Reshaping an antibody against a helix-turn-helix protein

A protein surface that mixes acidic, basic and nonpolar side chains poses a problem of matching. Charged groups give up water when buried and need partners in return, while nonpolar groups need a close fit. The site here, on a helix-turn-helix domain-containing protein from Lachnospiraceae, is such a surface, and the binder is an antibody Fv.

The target sequence, possibly one domain of the protein: MPQTSHPISSDQEHAVLTVLSVADVAEYLCVGKNRVYELLNTGKLKGFRIGVAWKISQVALEAYILDASKL

The starting antibody: VH: EVQLQQSGPELVQPGASVKISCKTSGYIFTDDAMHWVKQSHGKSLEWIGGILMNNGYTSYKQSFKDKATLTVDKSSSTAYMELNSLTSEDSAVYYCATEEKEYWGQGTLVTVSA VL: DILLTQSPAILSVSPGERVSFSCRASQSVGNELHWFQQRINGSPRLLIEYTSTLQSGIPSRFSGSGSGTDFTLTINSVESEDIADYYCQQSVGDYWTFGSGTKLEIK

Predicted structure:
């Protein structure tokens, strides 16, 4: 069993379901917002909608980065 | 170069309906929405709802669900809002705006005669 | 619903002065608080998105700060072209909410 698996590097530690906007993801990935919409539309980045707005969990963003990096 | 061009002002009688258009040029919707906002004279802005330009999925503020109907024509890049059963309380300027809020139409004045 | 309270309703300042607009949310909106300028007979114009991100074409005298429930728009040296109404807006949930606005007057 893991005994020390909690990250301590950010204000969001212990919040595994942190929710990001398209703008947050665009800033994080250093791309334009339209590229993030493309990733969501093709399913390469997993997101969910609240109303008409896309939201992305931090876990989904991290999974995308790992997969795109072939890790 | 991006423009949201709304249809012109409307003077209508109580009980009628009106359909406002918002034609986009220079902007490509990938998977984002067009939003509609009401501004009564001398008052703040009130969100009505949004519509996905690609597939027509809508989300409405609860108070507007029986008042407003949002539609799109993808081939002309035009969004529409229909307001039904008009009363004097519907007199306002109505705006369309893109999801990321950087582009707004010029507004459409709707006046419901007393 | 998330309510946005703007204060004061009117700010009256001289050209060149520093001015700050306050917006308080009834519950946390994270960083999803945006600022708009609306000149008379004009459409809303996005100044600041996501608390502090200055939009392209907006003069650098505008800045935004805050977090959670308390947010501030600042103009560090007011110019006559800044006469307008200023609104805050949140986009956290499945709806947008706008504040009641603050009118900026230049003496």
């Amino acid at each position: 069993m893991p005994q020390t698996s909690h990250p301590i590097s950010s204000d969001q530690e212990h919040a595994v379901l942190t929710v990001l906007s398209v703008a947050d993801v665009a800033e994080y990935l250093c791309v334009g917002k339209n590229r993030v919409y493309e990733l969501l539309n093709t399913g390469k980045l997993k997101g969910f909608r609240i109303g008409v707005a896309w939201k992305i969990s931090q876990v989904a963003l991290e999974a995308y980065i790992l997969d795109a990096s072939k890790l | 170069e991006v423009q949201l061009q709304q249809s012109g002002p409307e003077l209508v009688q109580p009980g009628a309906s009106v359909k406002i258009s918002c034609k986009t040029s220079g902007y490509i919707f990938t998977d984002d929405a067009m939003h509609w906002v009401k501004q009564s004279h001398g008052k703040s802005l009130e969100w009505i709802g949004g519509i996905l330009m690609n597939n027509g999925y809508t989300s409405y503020k609860q108070s507007f669900k029986d008042k407003a109907t949002l539609t799109v024509d993808k081939s002309s890049s035009t969004a529409y809002m229909e307001l039904n059963s008009l009363t004097s309380e519907d007199s306002a300027v109505y705006y369309c705006a893109t999801e990321e809020k950087e582009y707004w139409g010029q507004g459409t004045l709707v006046t419901v005669s007393a | 619903d998330i309510l946005l309270t703007q204060s004061p309703a009117i700010l009256s300042v001289s050209p060149g002065e520093r001015v700050s607009f306050s917006c308080r949310a009834s519950q946390s909106v994270g960083n999803e608080l945006h600022w708009f300028q609306q000149r008379i007979n004009g459409s809303p114009r996005l100044l600041i998105e996501y608390t502090s991100t200055l939009q392209s074409g907006i003069p650098s005298r505008f800045s935004g700060s805050g977090s959670g429930t308390d947010f501030t728009l600042t103009i560090n040296s007011v110019e006559s072209e800044d006469i307008a109404d200023y609104y805050c807006q949140q986009s956290v949930g499945d709806y947008w909410t706008f504040g009641s606005g603050t009118k900026l007057e230049i003496k």

Numbering runs sequentially along each chain and follows no antibody scheme. All structures and changes in binding are computed by a model that judges predicted interfaces, and none is measured. Each step makes one or two replacements in the template, the best design so far.

At the start, heavy-chain A33, L52 and Y57 gather around target V52, which lies in a loop. Heavy-chain T30, D32 and E100 meet target Y37 on a helix, while the light chain reaches the target's charged D24, K33 and K55.

The first step, heavy-chain L52N, is expected to hurt badly. This CDR-H2 leucine rests against target R49 and V52, and with asparagine the model cannot place the antibody reliably. A polar amide is probably a poor cover for valine and the hydrocarbon stem of arginine.

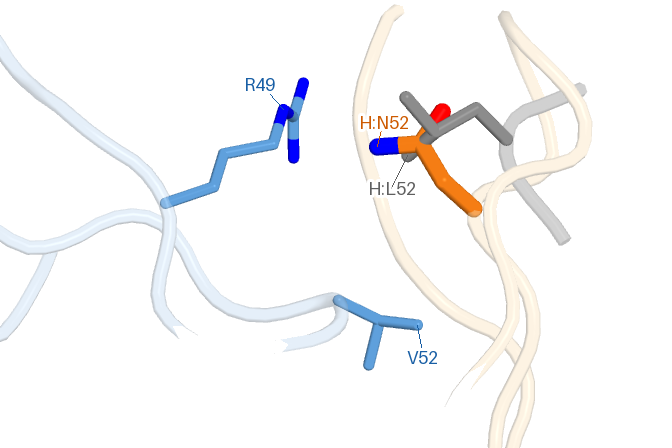
Heavy-chain L52N beside target R49 and V52, with the old side chain gray, the new one orange and target residues blue. These views use one predicted model apiece and draw its polar contacts as dashes; the description keeps to bonds found in a majority of the models.

Pairing heavy-chain G50I with light-chain N31Y is also expected to hurt severely. In the template, the glycine grazes target V52 and the asparagine hydrogen-bonds to target D24. Both replacements add bulk and may crowd the interface, but the variant's position is uncertain and neither can be blamed alone.

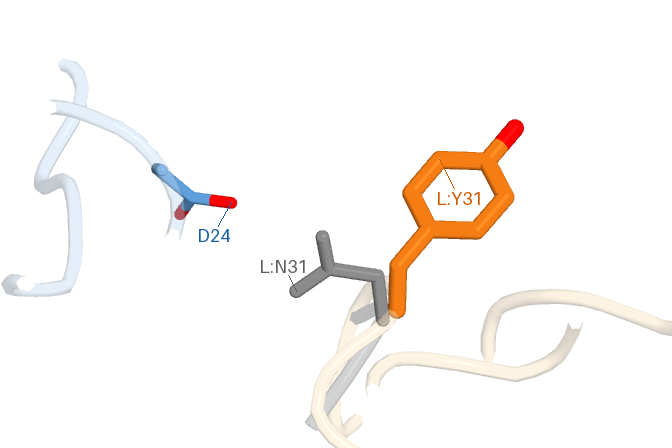
Light-chain N31Y near target D24, with the variant laid onto the template's pose.

Heavy-chain Y57V is predicted to hurt. The tyrosine in CDR-H2 lies against target V52, and the variant yields no dependable arrangement of the complex. Valine is nonpolar but much shorter, so it may lack the reach of the ring.

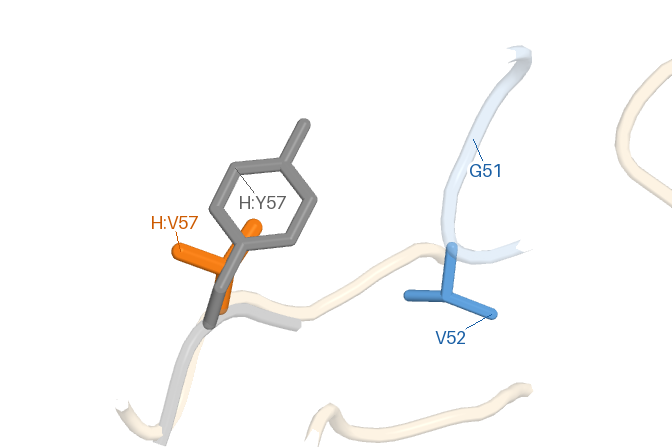
Heavy-chain Y57V with target G51 and V52.

In CDR-H3, heavy-chain E100T is expected to hurt. The glutamate lies along target K33 and Y37, forming a salt bridge with the lysine and a hydrogen bond with the tyrosine. No trustworthy complex emerges with threonine, which is neutral and probably too short to take over these roles.

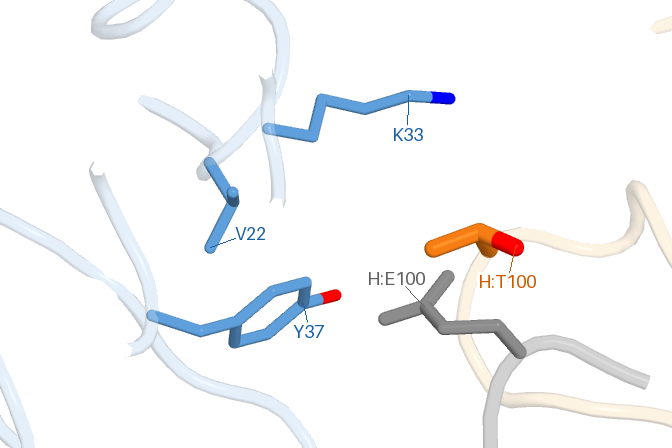
Heavy-chain E100T with target V22, K33 and Y37.

The next step combines heavy-chain G50V and L52D, and the prediction is that it hurts. Both original residues touch target V52, the glycine only faintly, and the variant cannot be placed with confidence. A carboxylate seems ill suited to covering valine, though the contacts do not explain why this pair costs less than L52N alone.

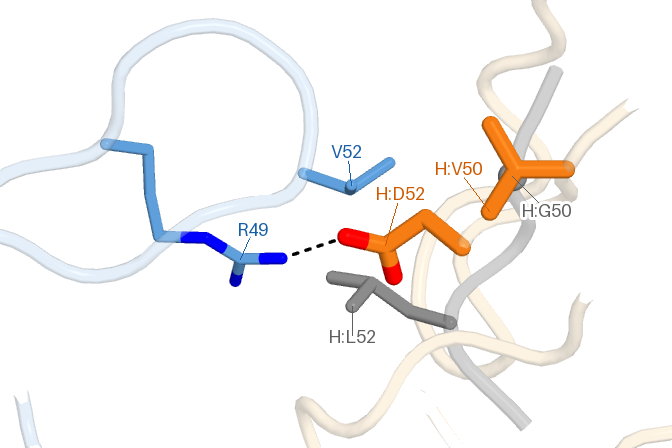
Heavy-chain G50V and L52D with target R49 and V52.

Heavy-chain S59V with light-chain Y50F is expected to make little difference, so the template stays. The valine keeps serine's contact with target G51 and adds V52, while the phenylalanine sits against target S21 and A23 as tyrosine does. Elsewhere, heavy-chain D31 loses its packing and backbone hydrogen bond with target W54, and light-chain N31 loses its bond to target D24. Gains and losses may cancel.

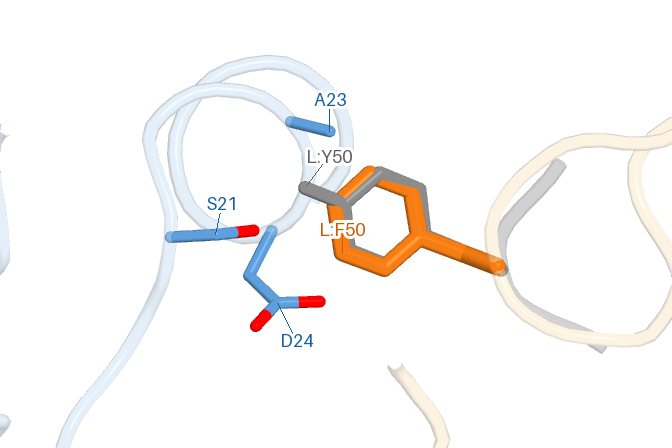
Light-chain Y50F with target S21, A23 and D24.

Together, heavy-chain D32E and light-chain V92L are expected to hurt. Either acid leans on target Y37, and neither residue at light-chain 92 holds a steady contact. Heavy-chain E99 gains contact with target A53, but light-chain N31 loses its hydrogen bond to target D24. That bond also disappears in the previous, neutral step, so the cause remains unclear.

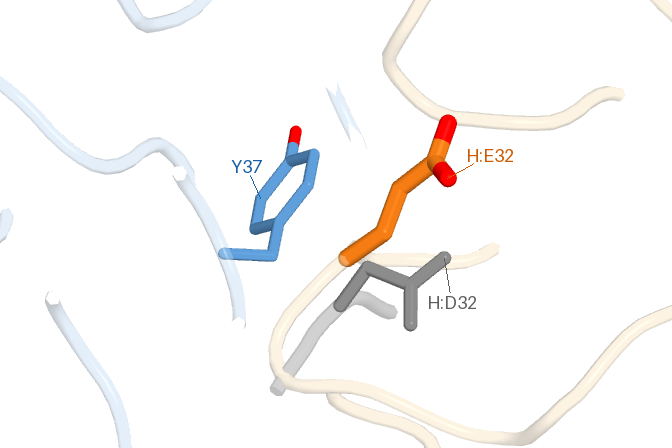
Heavy-chain D32E with target Y37.

Light-chain N31R, in CDR-L1, is expected to help. The hydrogen bond to target D24 becomes a salt bridge, and a long, positive side chain plausibly suits this acidic stretch of helix. Heavy-chain E99 also meets target A53. The gain comes even though heavy-chain D31 gives up its salt bridge with target R49 and its backbone hydrogen bond to target W54. This variant becomes the template.

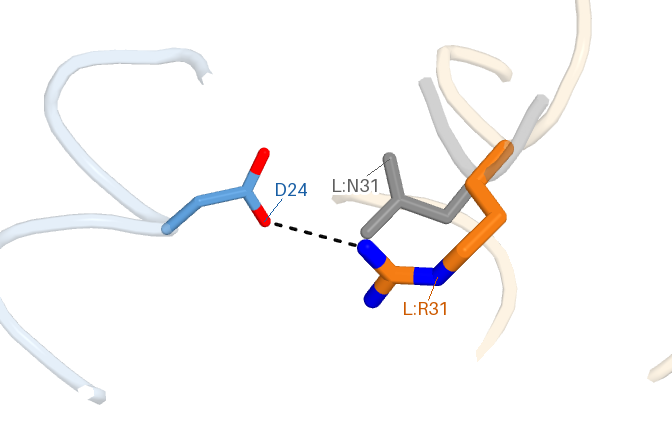
Light-chain N31R with target D24.

Heavy-chain D32E, now with light-chain S91R, is predicted to hurt greatly. The glutamate firms up a faint contact with target Y37, while the arginine loses serine's slight touch on target K55. New contacts form around target G51 and V52, but heavy-chain E99 leaves target A53, and salt bridges vanish between light-chain R31 and target D24 and between light-chain E32 and target K55. A bulky positive group near the target's lysine may upset these pairings, although the step does not isolate it.

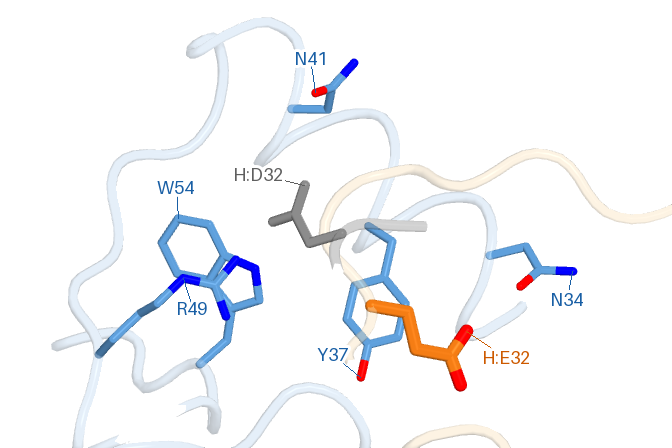
Heavy-chain D32E with target N34, Y37, N41, R49 and W54.

The model expects heavy-chain K101F to hurt. Neither side chain at this CDR-H3 position holds on to the target, so the effect is presumably indirect. Heavy-chain E99 moves from target A53 to Y37 and R49, heavy-chain Y57 slides from target V52 to G51, and light-chain Y50 loses a hydrogen bond to target S21. These mixed shifts offer no clear explanation.

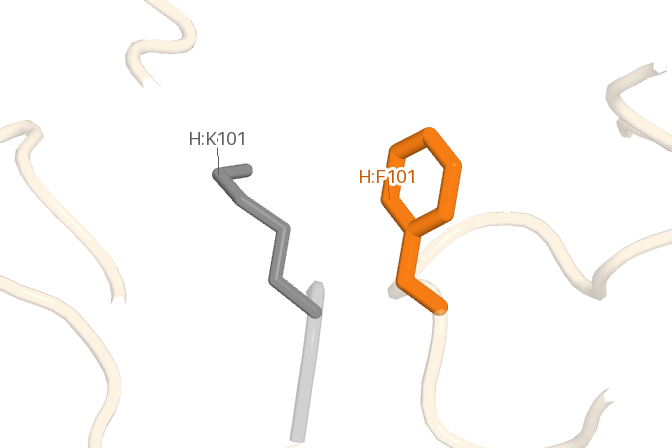
Heavy-chain K101F, with no target residue close enough to be drawn.

Making heavy-chain Y57R and S59L at once is expected to hurt. Arginine trades the ring's contact with target V52 for a hydrogen bond to the backbone of G51. Leucine only brushes those two residues, whereas serine sits against G51. The new bond apparently does not repay the looser fit around this loop.

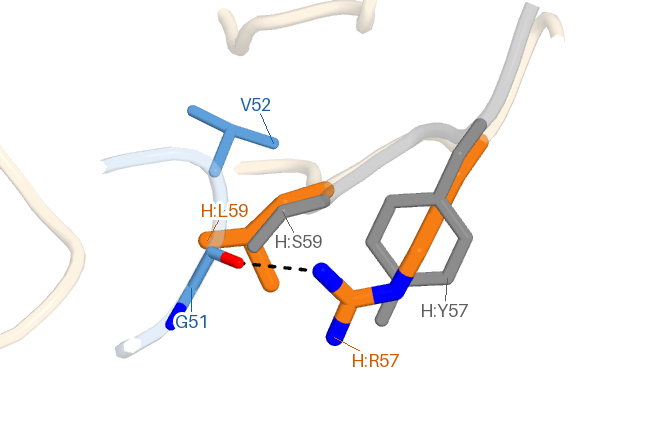
Heavy-chain Y57R and S59L with target G51 and V52.

Heavy-chain D31W together with light-chain G93L is expected to help. The CDR-H1 aspartate has no steady partner in this template, and tryptophan reaches target N41. Light-chain 93 only skims target I50, before and after. The broad indole ring is the likelier contributor, but this step cannot separate the two replacements, and both enter the template.

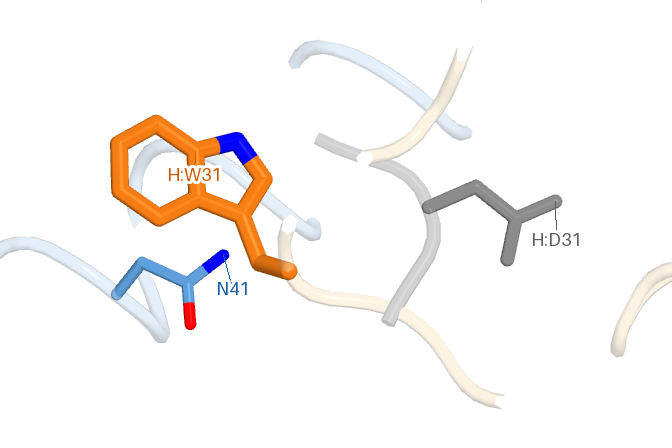
Heavy-chain D31W with target N41, the old binder laid onto the new pose.

With heavy-chain Y27I, predicted binding is essentially unchanged. Neither residue makes lasting contact with the target, which may be why this CDR-H1 position tolerates the exchange. The template keeps its tyrosine.

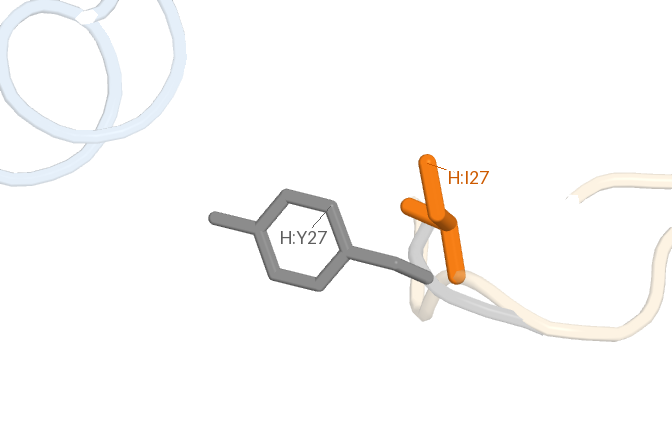
Heavy-chain Y27I, the old binder laid onto the new pose, with no target residue near enough to be drawn.

Heavy-chain D32M is expected to hurt a great deal. Methionine lies against target Y37 just as aspartate does. Heavy-chain E99 shifts from target A53 to Y37, and heavy-chain Y57 gains contact with target G51. Nothing in these contacts accounts for so large a penalty.

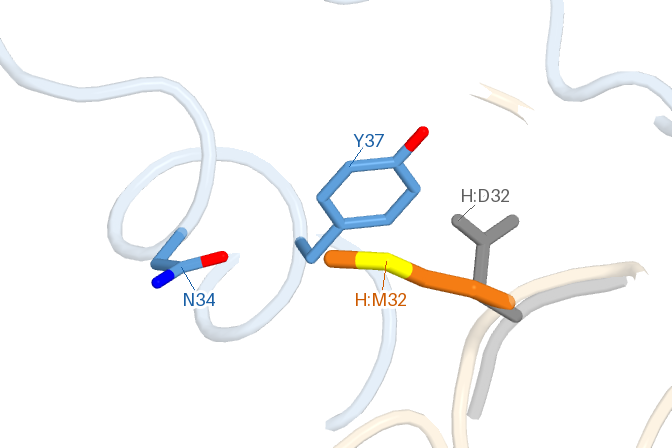
Heavy-chain D32M with target N34 and Y37.

At the same position, heavy-chain D32Y is predicted to help. Tyrosine keeps the contact with target Y37 and adds a hydrogen bond to target N34. Heavy-chain E99 leaves target A53 to lie against Y37 and hydrogen-bond with it, while heavy-chain Y57 moves from target V52 to G51 and heavy-chain S59 lets go of G51. Methionine brings some of the same shifts without the hydrogen bonds, which suggests that a rigid ring with a polar tip is what suits this spot. The tyrosine joins the template.

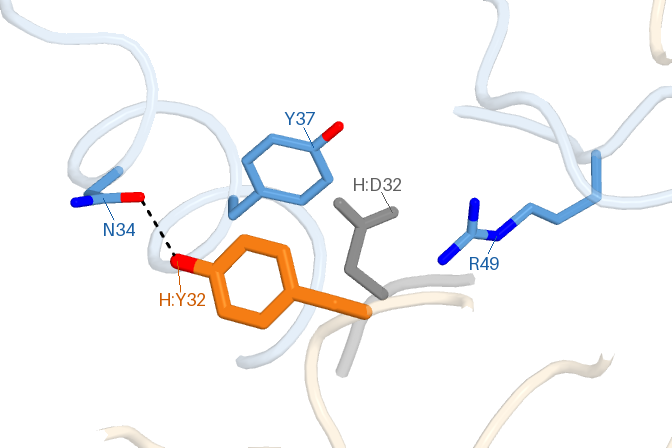
Heavy-chain D32Y with target N34, Y37 and R49.

Heavy-chain W31D, which restores the starting residue, is expected to hurt sharply. In this template the tryptophan spreads across target Y37, E38 and N41. Aspartate keeps a backbone hydrogen bond to N41 and adds a backbone hydrogen bond and a salt bridge with target R49. However, the ring's coverage is gone, and heavy-chain Y32 loses target N34 and Y37 as heavy-chain F29 moves against that helix. This single replacement shows that the tryptophan matters in its own right here, perhaps partly by holding its neighbor in place.

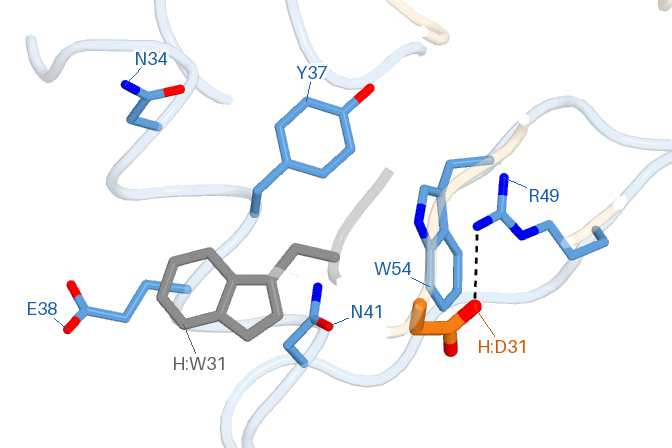
Heavy-chain W31D with target N34, Y37, E38, N41, R49 and W54.

Heavy-chain L52I is expected neither to help nor to hurt. Isoleucine covers target R49 and V52 as leucine does, and heavy-chain S59 regains target G51. Set beside the polar replacements tried here, this suggests that nonpolar character matters more than exact branching. The template keeps leucine.

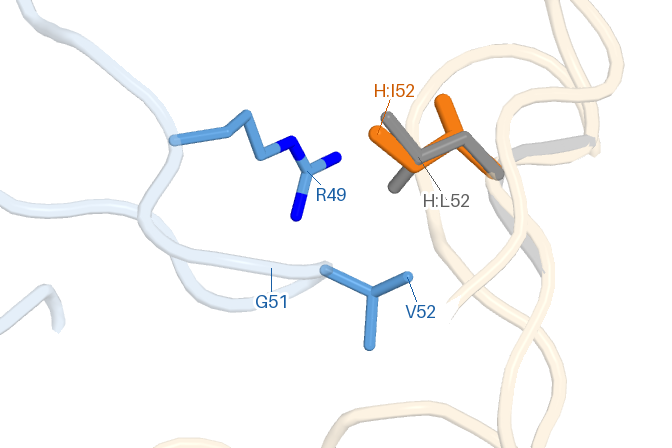
Heavy-chain L52I with target R49, G51 and V52.

The best design carries heavy-chain D31W and D32Y with light-chain N31R and G93L. It is predicted to bind far better than the starting antibody, and its interface is modelled with confidence.

The final sequence: VH: EVQLQQSGPELVQPGASVKISCKTSGYIFTWYAMHWVKQSHGKSLEWIGGILMNNGYTSYKQSFKDKATLTVDKSSSTAYMELNSLTSEDSAVYYCATEEKEYWGQGTLVTVSA VL: DILLTQSPAILSVSPGERVSFSCRASQSVGRELHWFQQRINGSPRLLIEYTSTLQSGIPSRFSGSGSGTDFTLTINSVESEDIADYYCQQSVLDYWTFGSGTKLEIK

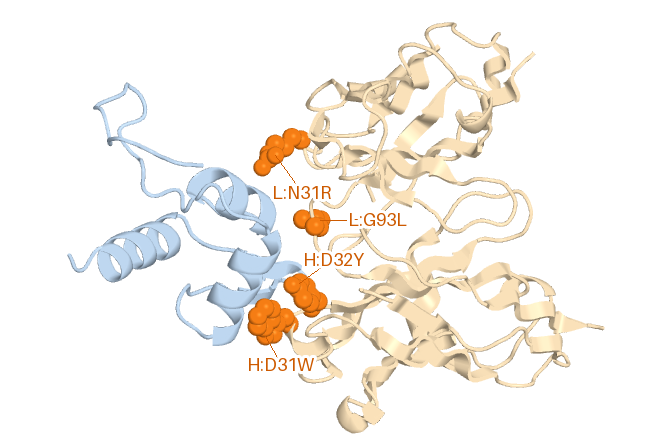
The whole final complex, with the target pale blue, the binder pale orange and side chains that differ from the start as orange spheres.

The predictions favor aromatic side chains against the target helix that carries N34, Y37, E38 and N41: tryptophan at heavy-chain 31 for broad coverage, and tyrosine at heavy-chain 32 for contact plus a hydrogen bond. Around target R49, G51 and V52, they favor leucine or isoleucine at heavy-chain 52 and tyrosine at heavy-chain 57, with heavy-chain A33 completing the cover.

They also favor matched charges. Arginine at light-chain 31 pairs with target D24 and E27 in the final complex. Heavy-chain E100 and light-chain E49 pair with target K33, heavy-chain E99 pairs with target R49, and both of these heavy-chain glutamates hydrogen-bond to target Y37. The contribution of light-chain L93 is never tested alone.

The predictions argue against a polar residue at heavy-chain 52 and, in the same chain, against aspartate at 31, methionine at 32, valine at 57, threonine at 100 and phenylalanine at 101. Bulk at heavy-chain 50, glutamate at heavy-chain 32 and arginine at light-chain 91 are suspect too, though they appear only in paired replacements. Where a ring already covers this target, as at heavy-chain 31 and 57, the predictions favor keeping it over trading it for a new salt bridge or hydrogen bond.